A tryptophan on a helix, beside a strand carrying histidine and phenylalanine, marks this site on UDP-glucose 4-epimerase from Paraburkholderia. The binder is an antibody Fv. Every structure and change in binding here is predicted rather than measured.

Target sequence: MTLKGTVDSDTWIVEAVTSPAPQGGFSCHIAIRQRAPEQAVCHAFDHHRTFVTETAAMLDGLREGMLWIDLMNRHAFHVQR

Starting design: VH: QVQLQESGPGLVAPSQSLSITCTVSGFPLKYYIFNWVRQPPGKGLEWLGMIFPNGRPDYNSALKSRLSISKDNSKSQVFLKMNSLHTDDTARYYCARLNFFNLPYWGQGTTLTVSS VL: DIVLTQSPASLSASVGETVTITCRASGNSYGYLAWYQQKQGKSPQLLVYYGDALDDGVPSRFSGSGSGTQYSLKINSLQPEDFGSYYCQHSNGYIYTFGGGTKLEIK

Predicted starting complex, target first:
Amino acid sequence: MTLKGTVDSDTWIVEAVTSPAPQGGFSCHIAIRQRAPEQAVCHAFDHHRTFVTETAAMLDGLREGMLWIDLMNRHAFHVQR
Amino acid sequence: QVQLQESGPGLVAPSQSLSITCTVSGFPLKYYIFNWVRQPPGKGLEWLGMIFPNGRPDYNSALKSRLSISKDNSKSQVFLKMNSLHTDDTARYYCARLNFFNLPYWGQGTTLTVSS
Amino acid sequence: DIVLTQSPASLSASVGETVTITCRASGNSYGYLAWYQQKQGKSPQLLVYYGDALDDGVPSRFSGSGSGTQYSLKINSLQPEDFGSYYCQHSNGYIYTFGGGTKLEIK
């Protein structure tokens, strides 16, 4: 069984999908998409921790995705300033 | 399961161009950000650039005039091209898949020697 | 762009000793600093991310610390398998920068 969480805005969508971890507990896959026009993935990654419950994994996955977006926005659009 | 493997020409003459291919398996390439990193013999790691899922590259500013990073999602391949090679470009070249802001997945690397 | 300065450049220590490697950033890294171990002939392996979080499978004798511009990697009770090179790495999401490396040799 898996849980899927979603948070969206006018420009981006964060999704977190849980799965059972091999060692027990739950892991989470995070995907960040731009909202238009095709909702293309901007970044995807696996959460580096496992959690006791699916709910904890999903919520922390959403937090990680939103943090990534916030950090990318703080550093401007070009690597050369 | 996640696998990255670089392949390249091994030996190239100065002033020529380099083309290295990173072939991935175990995951769909199109969703991930990839980095290229090189390491000259006996020296440290140098970041070369990256490519976003939409195909936009970003480069090390010191090298960007000579670099081109692209990919082909249908072939599960990421490409690094470098023009106007010098002997200083002799190095092991790695591709790596990004997780948040760090690199947990690396290929084995491929060695390029630039020699006349 | 942030420049990372690692020290020392090389270091020798005996099995069982504790060593500390430092990484100084030319600007605030905001804790987004990682450490990698590279054994001879191998690819780099992630040890620490976010300044102080251990990657899965990394022995607890490794620890990362620091904030702002000053970061450290500490190896307690050094083991023979710990010798090799160590690199710090920073990113702002668009640029990835490595320190110059520290070569750890076991006496």
């Amino acid at each position: 069984m898996t849980l899927k969480g979603t948070v969206d805005s006018d420009t981006w969508i964060v999704e977190a999908v849980t799965s059972p971890a091999p060692q027990g507990g739950f892991s989470c896959h995070i995907a960040i998409r731009q909202r238009a026009p095709e909702q293309a993935v901007c970044h995807a990654f696996d959460h580096h921790r496992t959690f006791v419950t699916e709910t904890a994994a999903m919520l922390d996955g959403l937090r990680e995705g939103m943090l990534w977006i916030d950090l990318m926005n703080r550093h401007a659009f070009h690597v050369q300033r | 399961q996640v696998q990255l493997q670089e392949s390249g020409p091994g030996l190239v003459a100065p002033s020529q161009s380099l083309s290295i291919t990173c072939t991935v398996s175990g995951f769909p390439l199109k969703y991930y950000i990839f980095n290229w990193v090189r390491q000259p013999p006996g020296k440290g790691l140098e970041w070369l650039g990256m490519i976003f899922p939409n195909g936009r590259p970003d480069y090390n500013s010191a090298l960007k005039s000579r670099l081109s990073i692209s990919k082909d999602n249908s072939k599960s391949q990421v490409f690094l091209k470098m023009n106007s090679l010098h002997t200083d470009d002799t190095a092991r070249y790695y591709c790596a898949r990004l997780n948040f802001f760090n690199l947990p997945y690396w290929g084995q690397g491929t060695t390029l020697t630039v020699s006349s | 762009d942030i420049v990372l300065t690692q020290s020392p450049a090389s270091l020798s220590a005996s099995v069982g000793e504790t060593v500390t490697i430092t990484c100084r950033a030319s600007g605030n890294s905001y804790g987004y600093l990682a450490w990698y171990q590279q054994k001879q002939g191998k690819s780099p392996q992630l040890l620490v991310y976010y300044g102080d979080a251990l990657d899965d499978g990394v022995p607890s004798r490794f620890s990362g610390s620091g904030s702002g511009t000053q970061y450290s990697l500490k190896i307690n009770s050094l083991q023979p398998e710990d010798f090799g090179s160590y690199y710090c790495q920073h990113s702002n999401g668009y640029i990835y920068t490595f320190g110059g490396g520290t070569k750890l040799e076991i006496k």

Binder residues carry H: or L: for the heavy or light chain, and target residues have no prefix. Numbering runs sequentially along each chain.

In the starting design, our initial baseline, H:Phe100 and H:Phe101 of CDR-H3 rest on that tryptophan, Trp68. The heavy-chain loops also follow the target from Val41 to Asp46, while the light chain reaches His48 and the helix.

## Mutant 1: L:Y49P/L:D56K/L:Y94R

L:Y49P/L:D56K/L:Y94R is expected to improve binding. In CDR-L2, L:Asp56 only grazes His48, whereas L:Lys56 hydrogen-bonds to the backbone of His47 and His48 and lies along the loop through Thr50. Framework L:Pro49 still touches His48 but gives up the tyrosine's hydrogen bond, and L:Arg94 in CDR-L3 leaves Met72 and His75. The new loop contacts may outweigh these losses, though no mutation is isolated. All three enter the baseline.

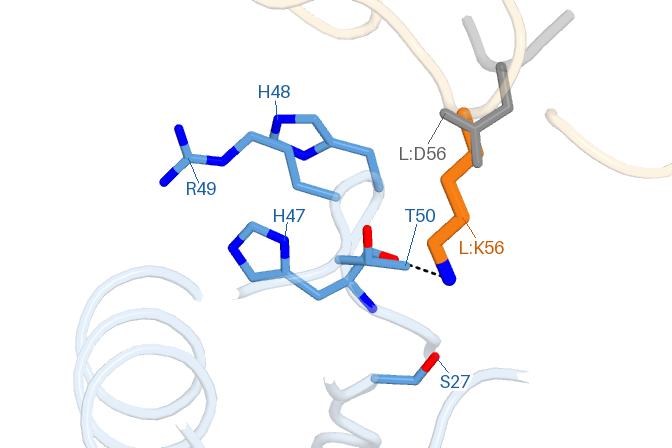
L:D56K, with the old side chain gray, the new one orange, and target residues including His47, His48 and Thr50 blue. Each close-up shows one of several predicted models, with close polar atoms joined by dashes; only those that persist from model to model count as bonds in the text.

## Mutant 2: H:L98A/H:F101Q/L:Y32N

H:L98A/H:F101Q/L:Y32N severely impairs predicted binding. In the baseline, H:Leu98 meets His43, H:Phe101 covers Trp68, Leu71 and Met72, and L:Tyr32 in CDR-L1 touches Leu71. Smaller or more polar replacements plausibly strip away this hydrophobic cover, but the mutant cannot be placed reliably on the target. The baseline stays.

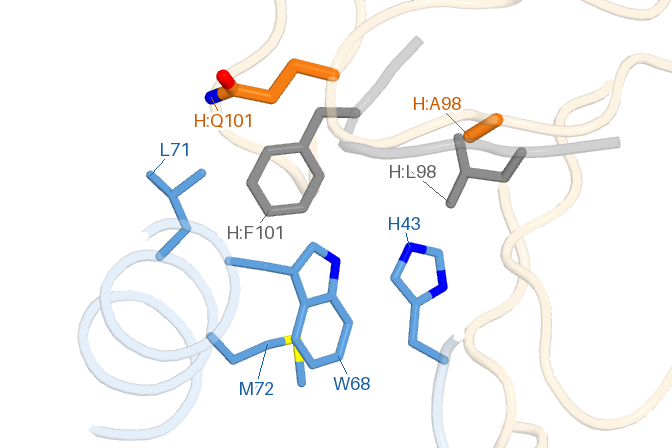
H:F101Q and H:L98A with target His43, Trp68, Leu71 and Met72.

## Mutant 3: H:Y105W/L:D55E/L:K56F

Our model suggests that H:Y105W/L:D55E/L:K56F hinders recognition of the target. L:Phe56 trades the lysine's loop hydrogen bonds for contact with Gln23, and L:Glu55 finds no steady partner. Asp46 loses both its hydrogen bond from H:Tyr105 in CDR-H3 and its salt bridge with H:Arg97. The polar losses may explain the decline, and the set is dropped.

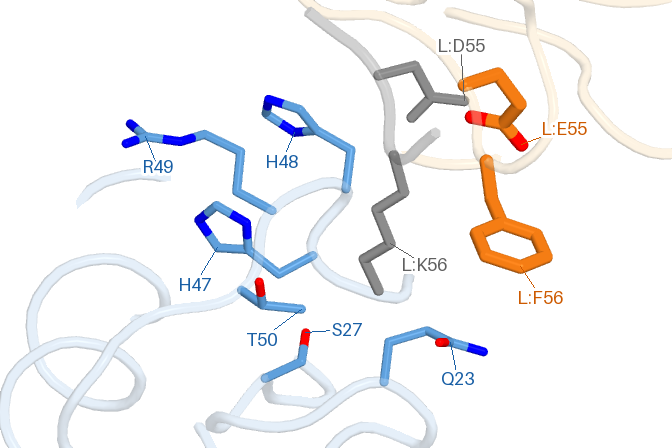
L:K56F and L:D55E with target Gln23 and the loop from His47 to Thr50.

## Mutant 4: L:P49Y/L:N92Y/L:G93Y

The L:P49Y/L:N92Y/L:G93Y mutant is predicted to bind far less tightly than the baseline and is discarded. Beforehand, L:Pro49 touches His48, while in CDR-L3 L:Asn92 meets His75 and L:Gly93 skims Met72. Adjacent tyrosines might crowd the helix, but there is no trustworthy complex to confirm this.

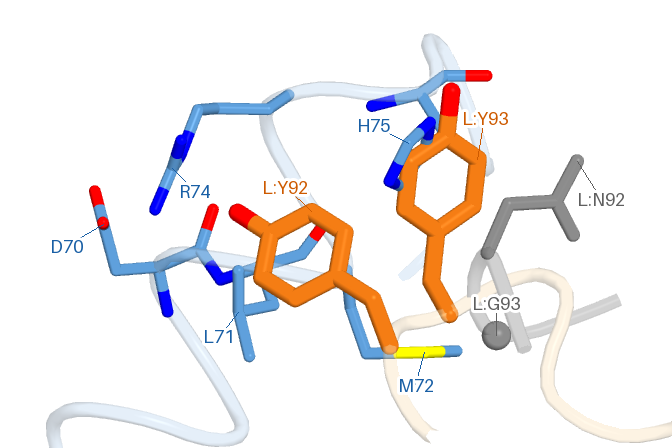
L:N92Y and L:G93Y laid onto the baseline pose, near target Leu71, Met72 and His75.

## Mutant 5: H:I33T

The computed affinity of H:I33T comes out far behind the baseline. H:Ile33 in CDR-H1 sits against His43, whereas threonine only brushes it and Cys42. The histidine ring appears to need a larger, less polar neighbour, so isoleucine stays.

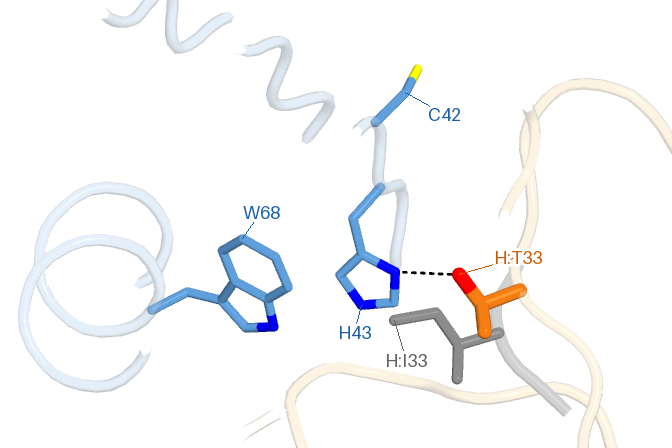
H:I33T with target Cys42, His43 and Trp68.

## Mutant 6: H:L98A

H:L98A is expected to weaken binding sharply. Alanine removes most of the CDR-H3 side chain that meets His43, and no dependable binding mode remains. This mutation could account for mutant 2 by itself, leaving the cost of the other two unknown. Leucine is retained.

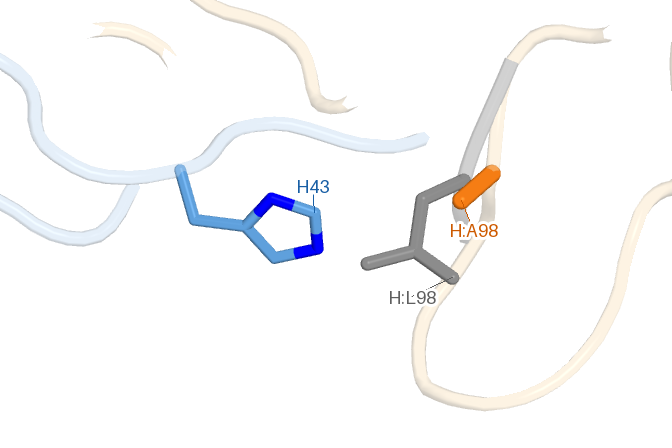
H:L98A beside target His43.

## Mutant 7: H:Y31G

H:Y31G hardly moves predicted binding. This CDR-H1 position loses its packing against Val41 but keeps its backbone hydrogen bond with Ala44, suggesting that the main chain matters more than the ring. The baseline keeps tyrosine.

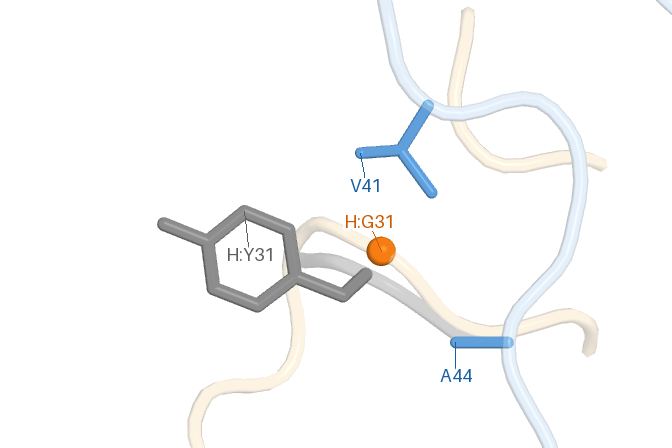
H:Y31G with target Val41 and Ala44.

## Mutant 8: H:F100Y/L:L54S/L:N92T

Our model suggests that H:F100Y/L:L54S/L:N92T has little effect on recognition. H:Tyr100 stays on Phe45, Glu64 and Trp68 and forms hydrogen bonds with His43 and Glu64, but leaves Leu67 and Leu71. L:Tyr30 picks up Leu71, L:Thr92 lets go of His75, and L:Ser54 remains peripheral. Gains and losses may cancel, and nothing is carried forward.

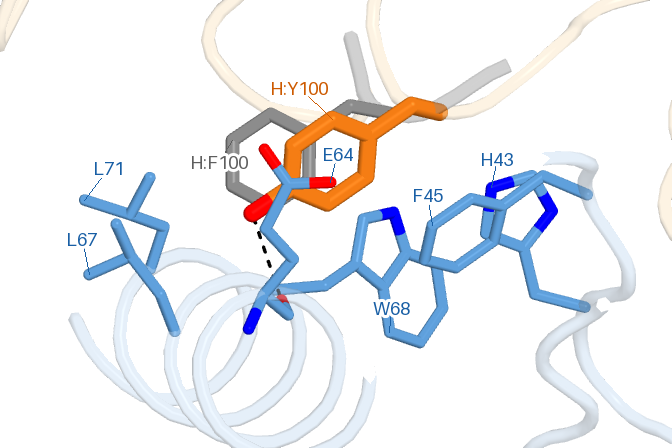
H:F100Y among target His43, Phe45, Glu64, Leu67, Trp68 and Leu71.

## Mutant 9: L:Y50L

The L:Y50L mutant is predicted to bind much less tightly than the baseline. L:Tyr50 in CDR-L2 lies against His48 and Glu64 and hydrogen-bonds to Arg63 and Glu64. Leucine yields no credible complex, probably because bridging loop and helix takes the ring, the hydroxyl or both. Tyrosine stays.

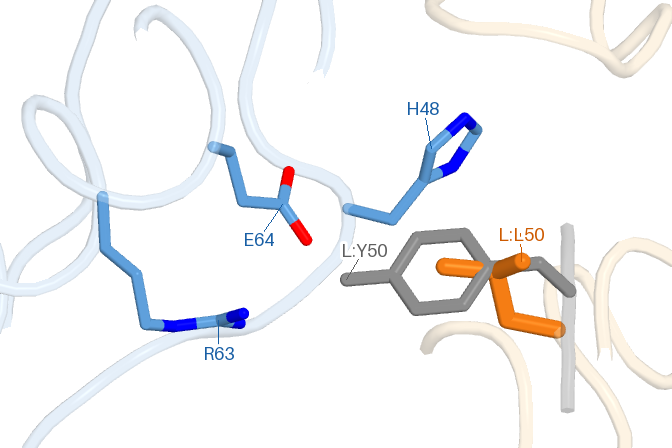
L:Y50L with target His48, Arg63 and Glu64.

## Mutant 10: H:P53S

The modelled affinity of H:P53S comes out ahead of the baseline. Proline in CDR-H2 rests on Val41 and Cys42, while serine keeps the Cys42 contact and hydrogen-bonds to its backbone. Proline cannot donate a hydrogen bond, so a small polar residue probably suits this strand better. The mutation joins the baseline.

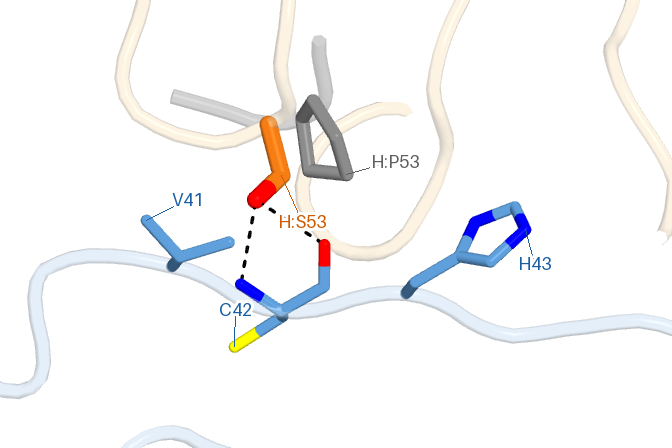
H:P53S with target Val41, Cys42 and His43.

## Mutant 11: H:F100W

H:F100W is expected to weaken binding. Tryptophan keeps most of the phenylalanine's contacts but loses Leu71, and L:Asn92 loses a backbone hydrogen bond to His75. Tyrosine also leaves Leu71 in mutant 8 without a net penalty, so the indole's bulk or a lack of compensating contacts may be responsible. Phenylalanine stays.

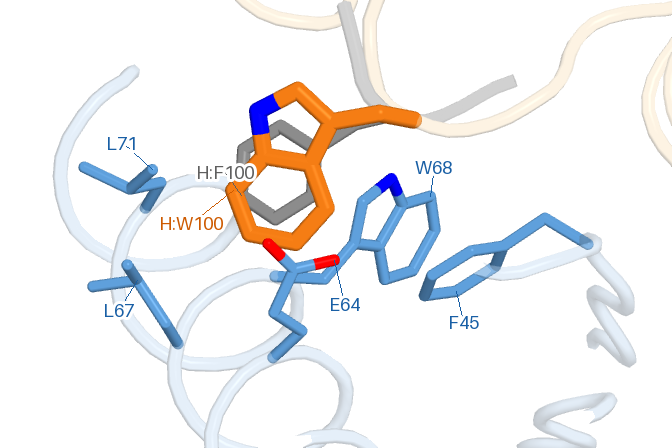
H:F100W among target Phe45, Glu64, Leu67, Trp68 and Leu71.

## Mutant 12: L:N92Y

L:N92Y impairs predicted binding. Asparagine touches His75 and hydrogen-bonds to it through the backbone, whereas tyrosine settles on Leu71. Since the smaller threonine is tolerated within mutant 8 despite leaving His75, size may be the problem. The baseline is unchanged.

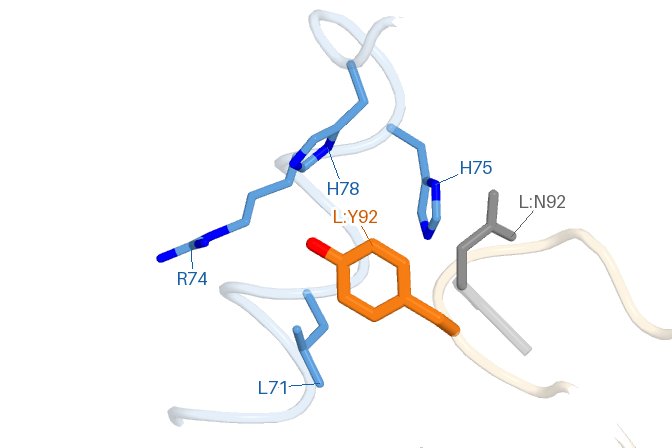
L:N92Y with target Leu71, Arg74, His75 and His78.

## Mutant 13: H:N54W

Our model suggests that H:N54W hinders recognition. Asparagine in CDR-H2 only skirts Ala40 and Val41, and tryptophan scarcely reaches Cys42. Elsewhere, His75 loses its hydrogen bond with L:Asn92 and gains contact with L:Arg94. These shifts do not clearly explain the decline. Asparagine stays.

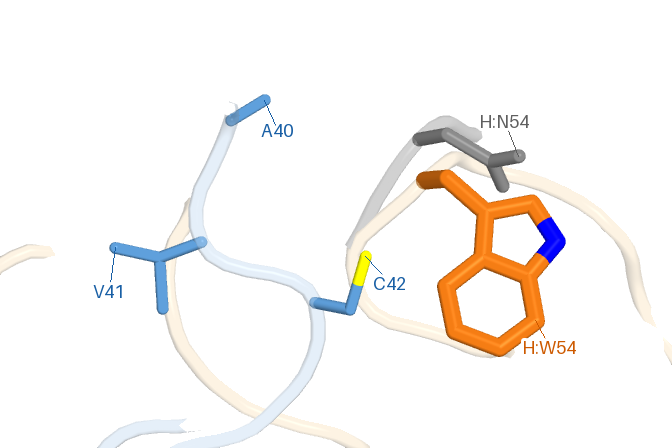
H:N54W near target Ala40, Val41 and Cys42.

## Mutant 14: H:N99Y/L:K56D/L:N92Y

The H:N99Y/L:K56D/L:N92Y mutant is predicted to bind far less tightly than the baseline. It replaces H:Asn99, which hydrogen-bonds to His43 and Asp46, reverses the charge of L:Lys56 on the His48 loop, and repeats the unfavorable tyrosine near His75. No reliable structure emerges, the blame cannot be divided, and all three are dropped.

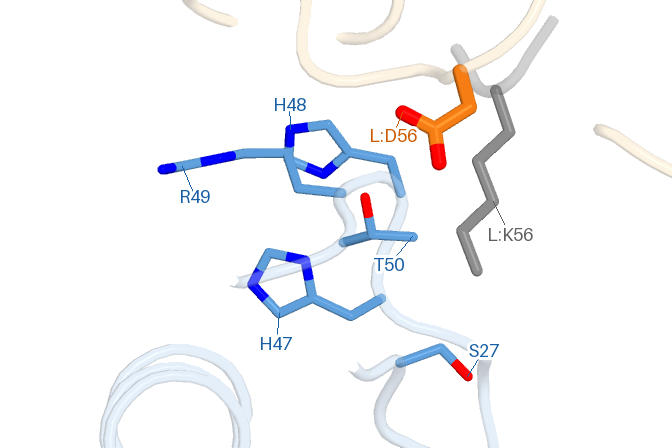
L:K56D laid onto the baseline pose, beside target His47, His48, Arg49 and Thr50.

## Mutant 15: H:N99L

The computed affinity of H:N99L comes out far behind the baseline. H:Asn99 in CDR-H3 lies on Phe45 and hydrogen-bonds to the Asp46 backbone. Leucine is similar in size but lacks the amide, which may be why no convincing complex forms. Asparagine is retained.

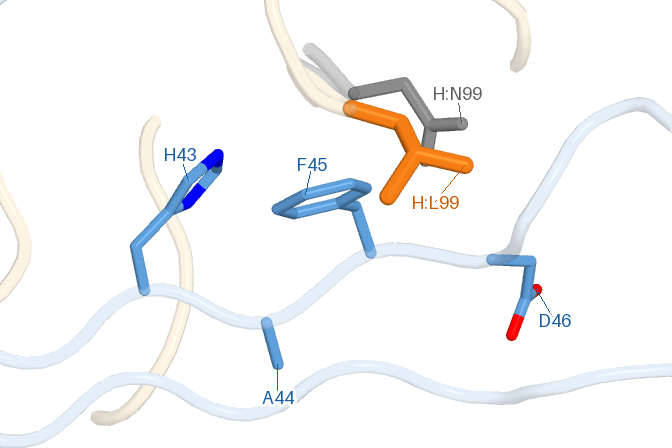
H:N99L laid onto the baseline pose, along target His43 to Asp46.

## Mutant 16: L:D55Y

L:D55Y is expected to improve binding. Aspartate in CDR-L2 hardly reaches His48, while tyrosine packs against it. An aromatic ring plausibly offers the histidine a surface that neither aspartate nor the glutamate of mutant 3 provides. The gain comes despite L:Asn92 leaving His75 and H:Arg56 nearing the like-charged Arg81. This becomes the baseline.

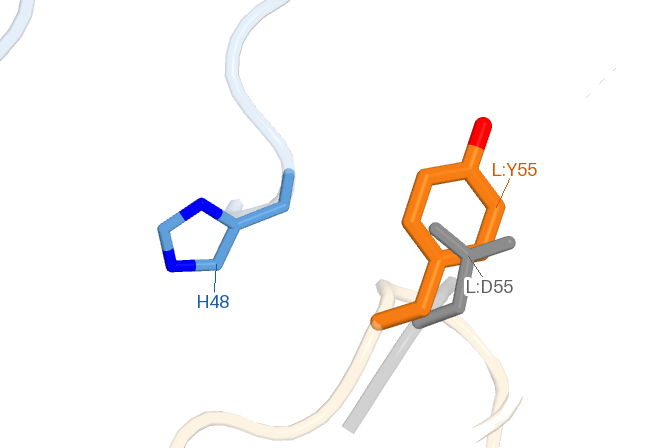
L:D55Y beside target His48.

## Mutant 17: H:Y105K

H:Y105K leaves predicted binding about where it is. Lysine loses the tyrosine's hydrogen bond to Asp46, and H:Tyr32 loses its bond to His29. Meanwhile, L:Asn92 regains His75 and H:Arg56 parts from Arg81, which may compensate. The mutation is not adopted.

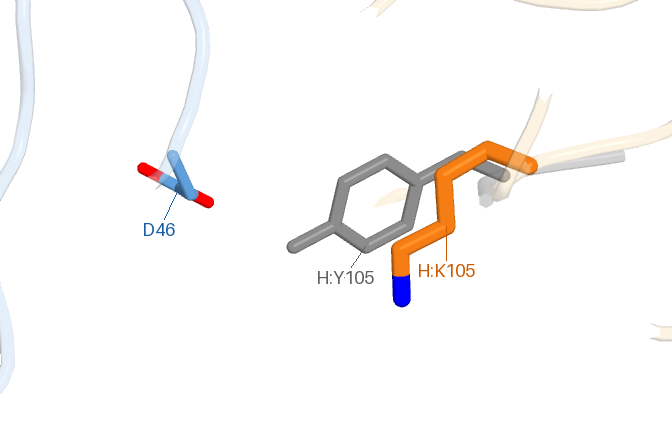
H:Y105K with target Asp46.

## The resulting design

The best design carries H:P53S/L:Y49P/L:D55Y/L:D56K/L:Y94R. It is predicted to bind far better than the start, with a confidently modelled interface.

Final sequence: VH: QVQLQESGPGLVAPSQSLSITCTVSGFPLKYYIFNWVRQPPGKGLEWLGMIFSNGRPDYNSALKSRLSISKDNSKSQVFLKMNSLHTDDTARYYCARLNFFNLPYWGQGTTLTVSS VL: DIVLTQSPASLSASVGETVTITCRASGNSYGYLAWYQQKQGKSPQLLVPYGDALYKGVPSRFSGSGSGTQYSLKINSLQPEDFGSYYCQHSNGRIYTFGGGTKLEIK

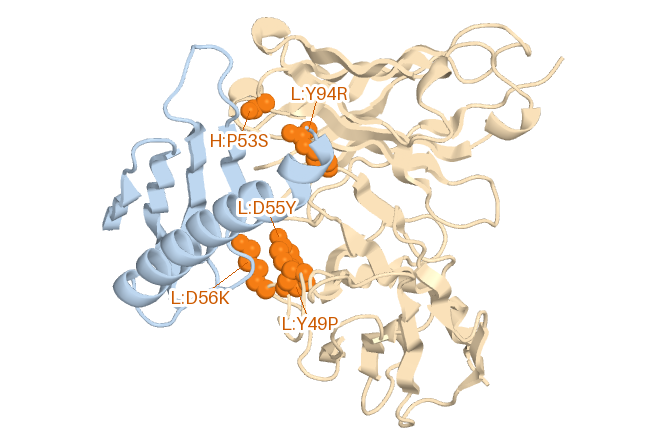
The final complex, with the target pale blue, the binder pale orange and side chains that differ from the start as orange spheres.

## What this target wants

Along the strand, the predictions favor substantial aliphatic side chains against His43, supplied by H:Ile33 and H:Leu98, and compact polar ones that bond to the target backbone, H:Ser53 and H:Asn99. On the helix around Trp68, they favor keeping H:Phe100 and H:Phe101, though the latter is never tested alone. Around His48, they favor the aromatics L:Tyr50 and L:Tyr55, with the former also hydrogen-bonding to Glu64. L:Lys56 looks useful on that loop, but its evidence comes only from combinations.

H:Tyr31 and H:Tyr105 each tolerate the single substitution tried. The predictions argue against shrinking the side chains on His43, putting leucine in place of H:Asn99 or L:Tyr50, and introducing tryptophan at H:Asn54 or H:Phe100 or tyrosine at L:Asn92.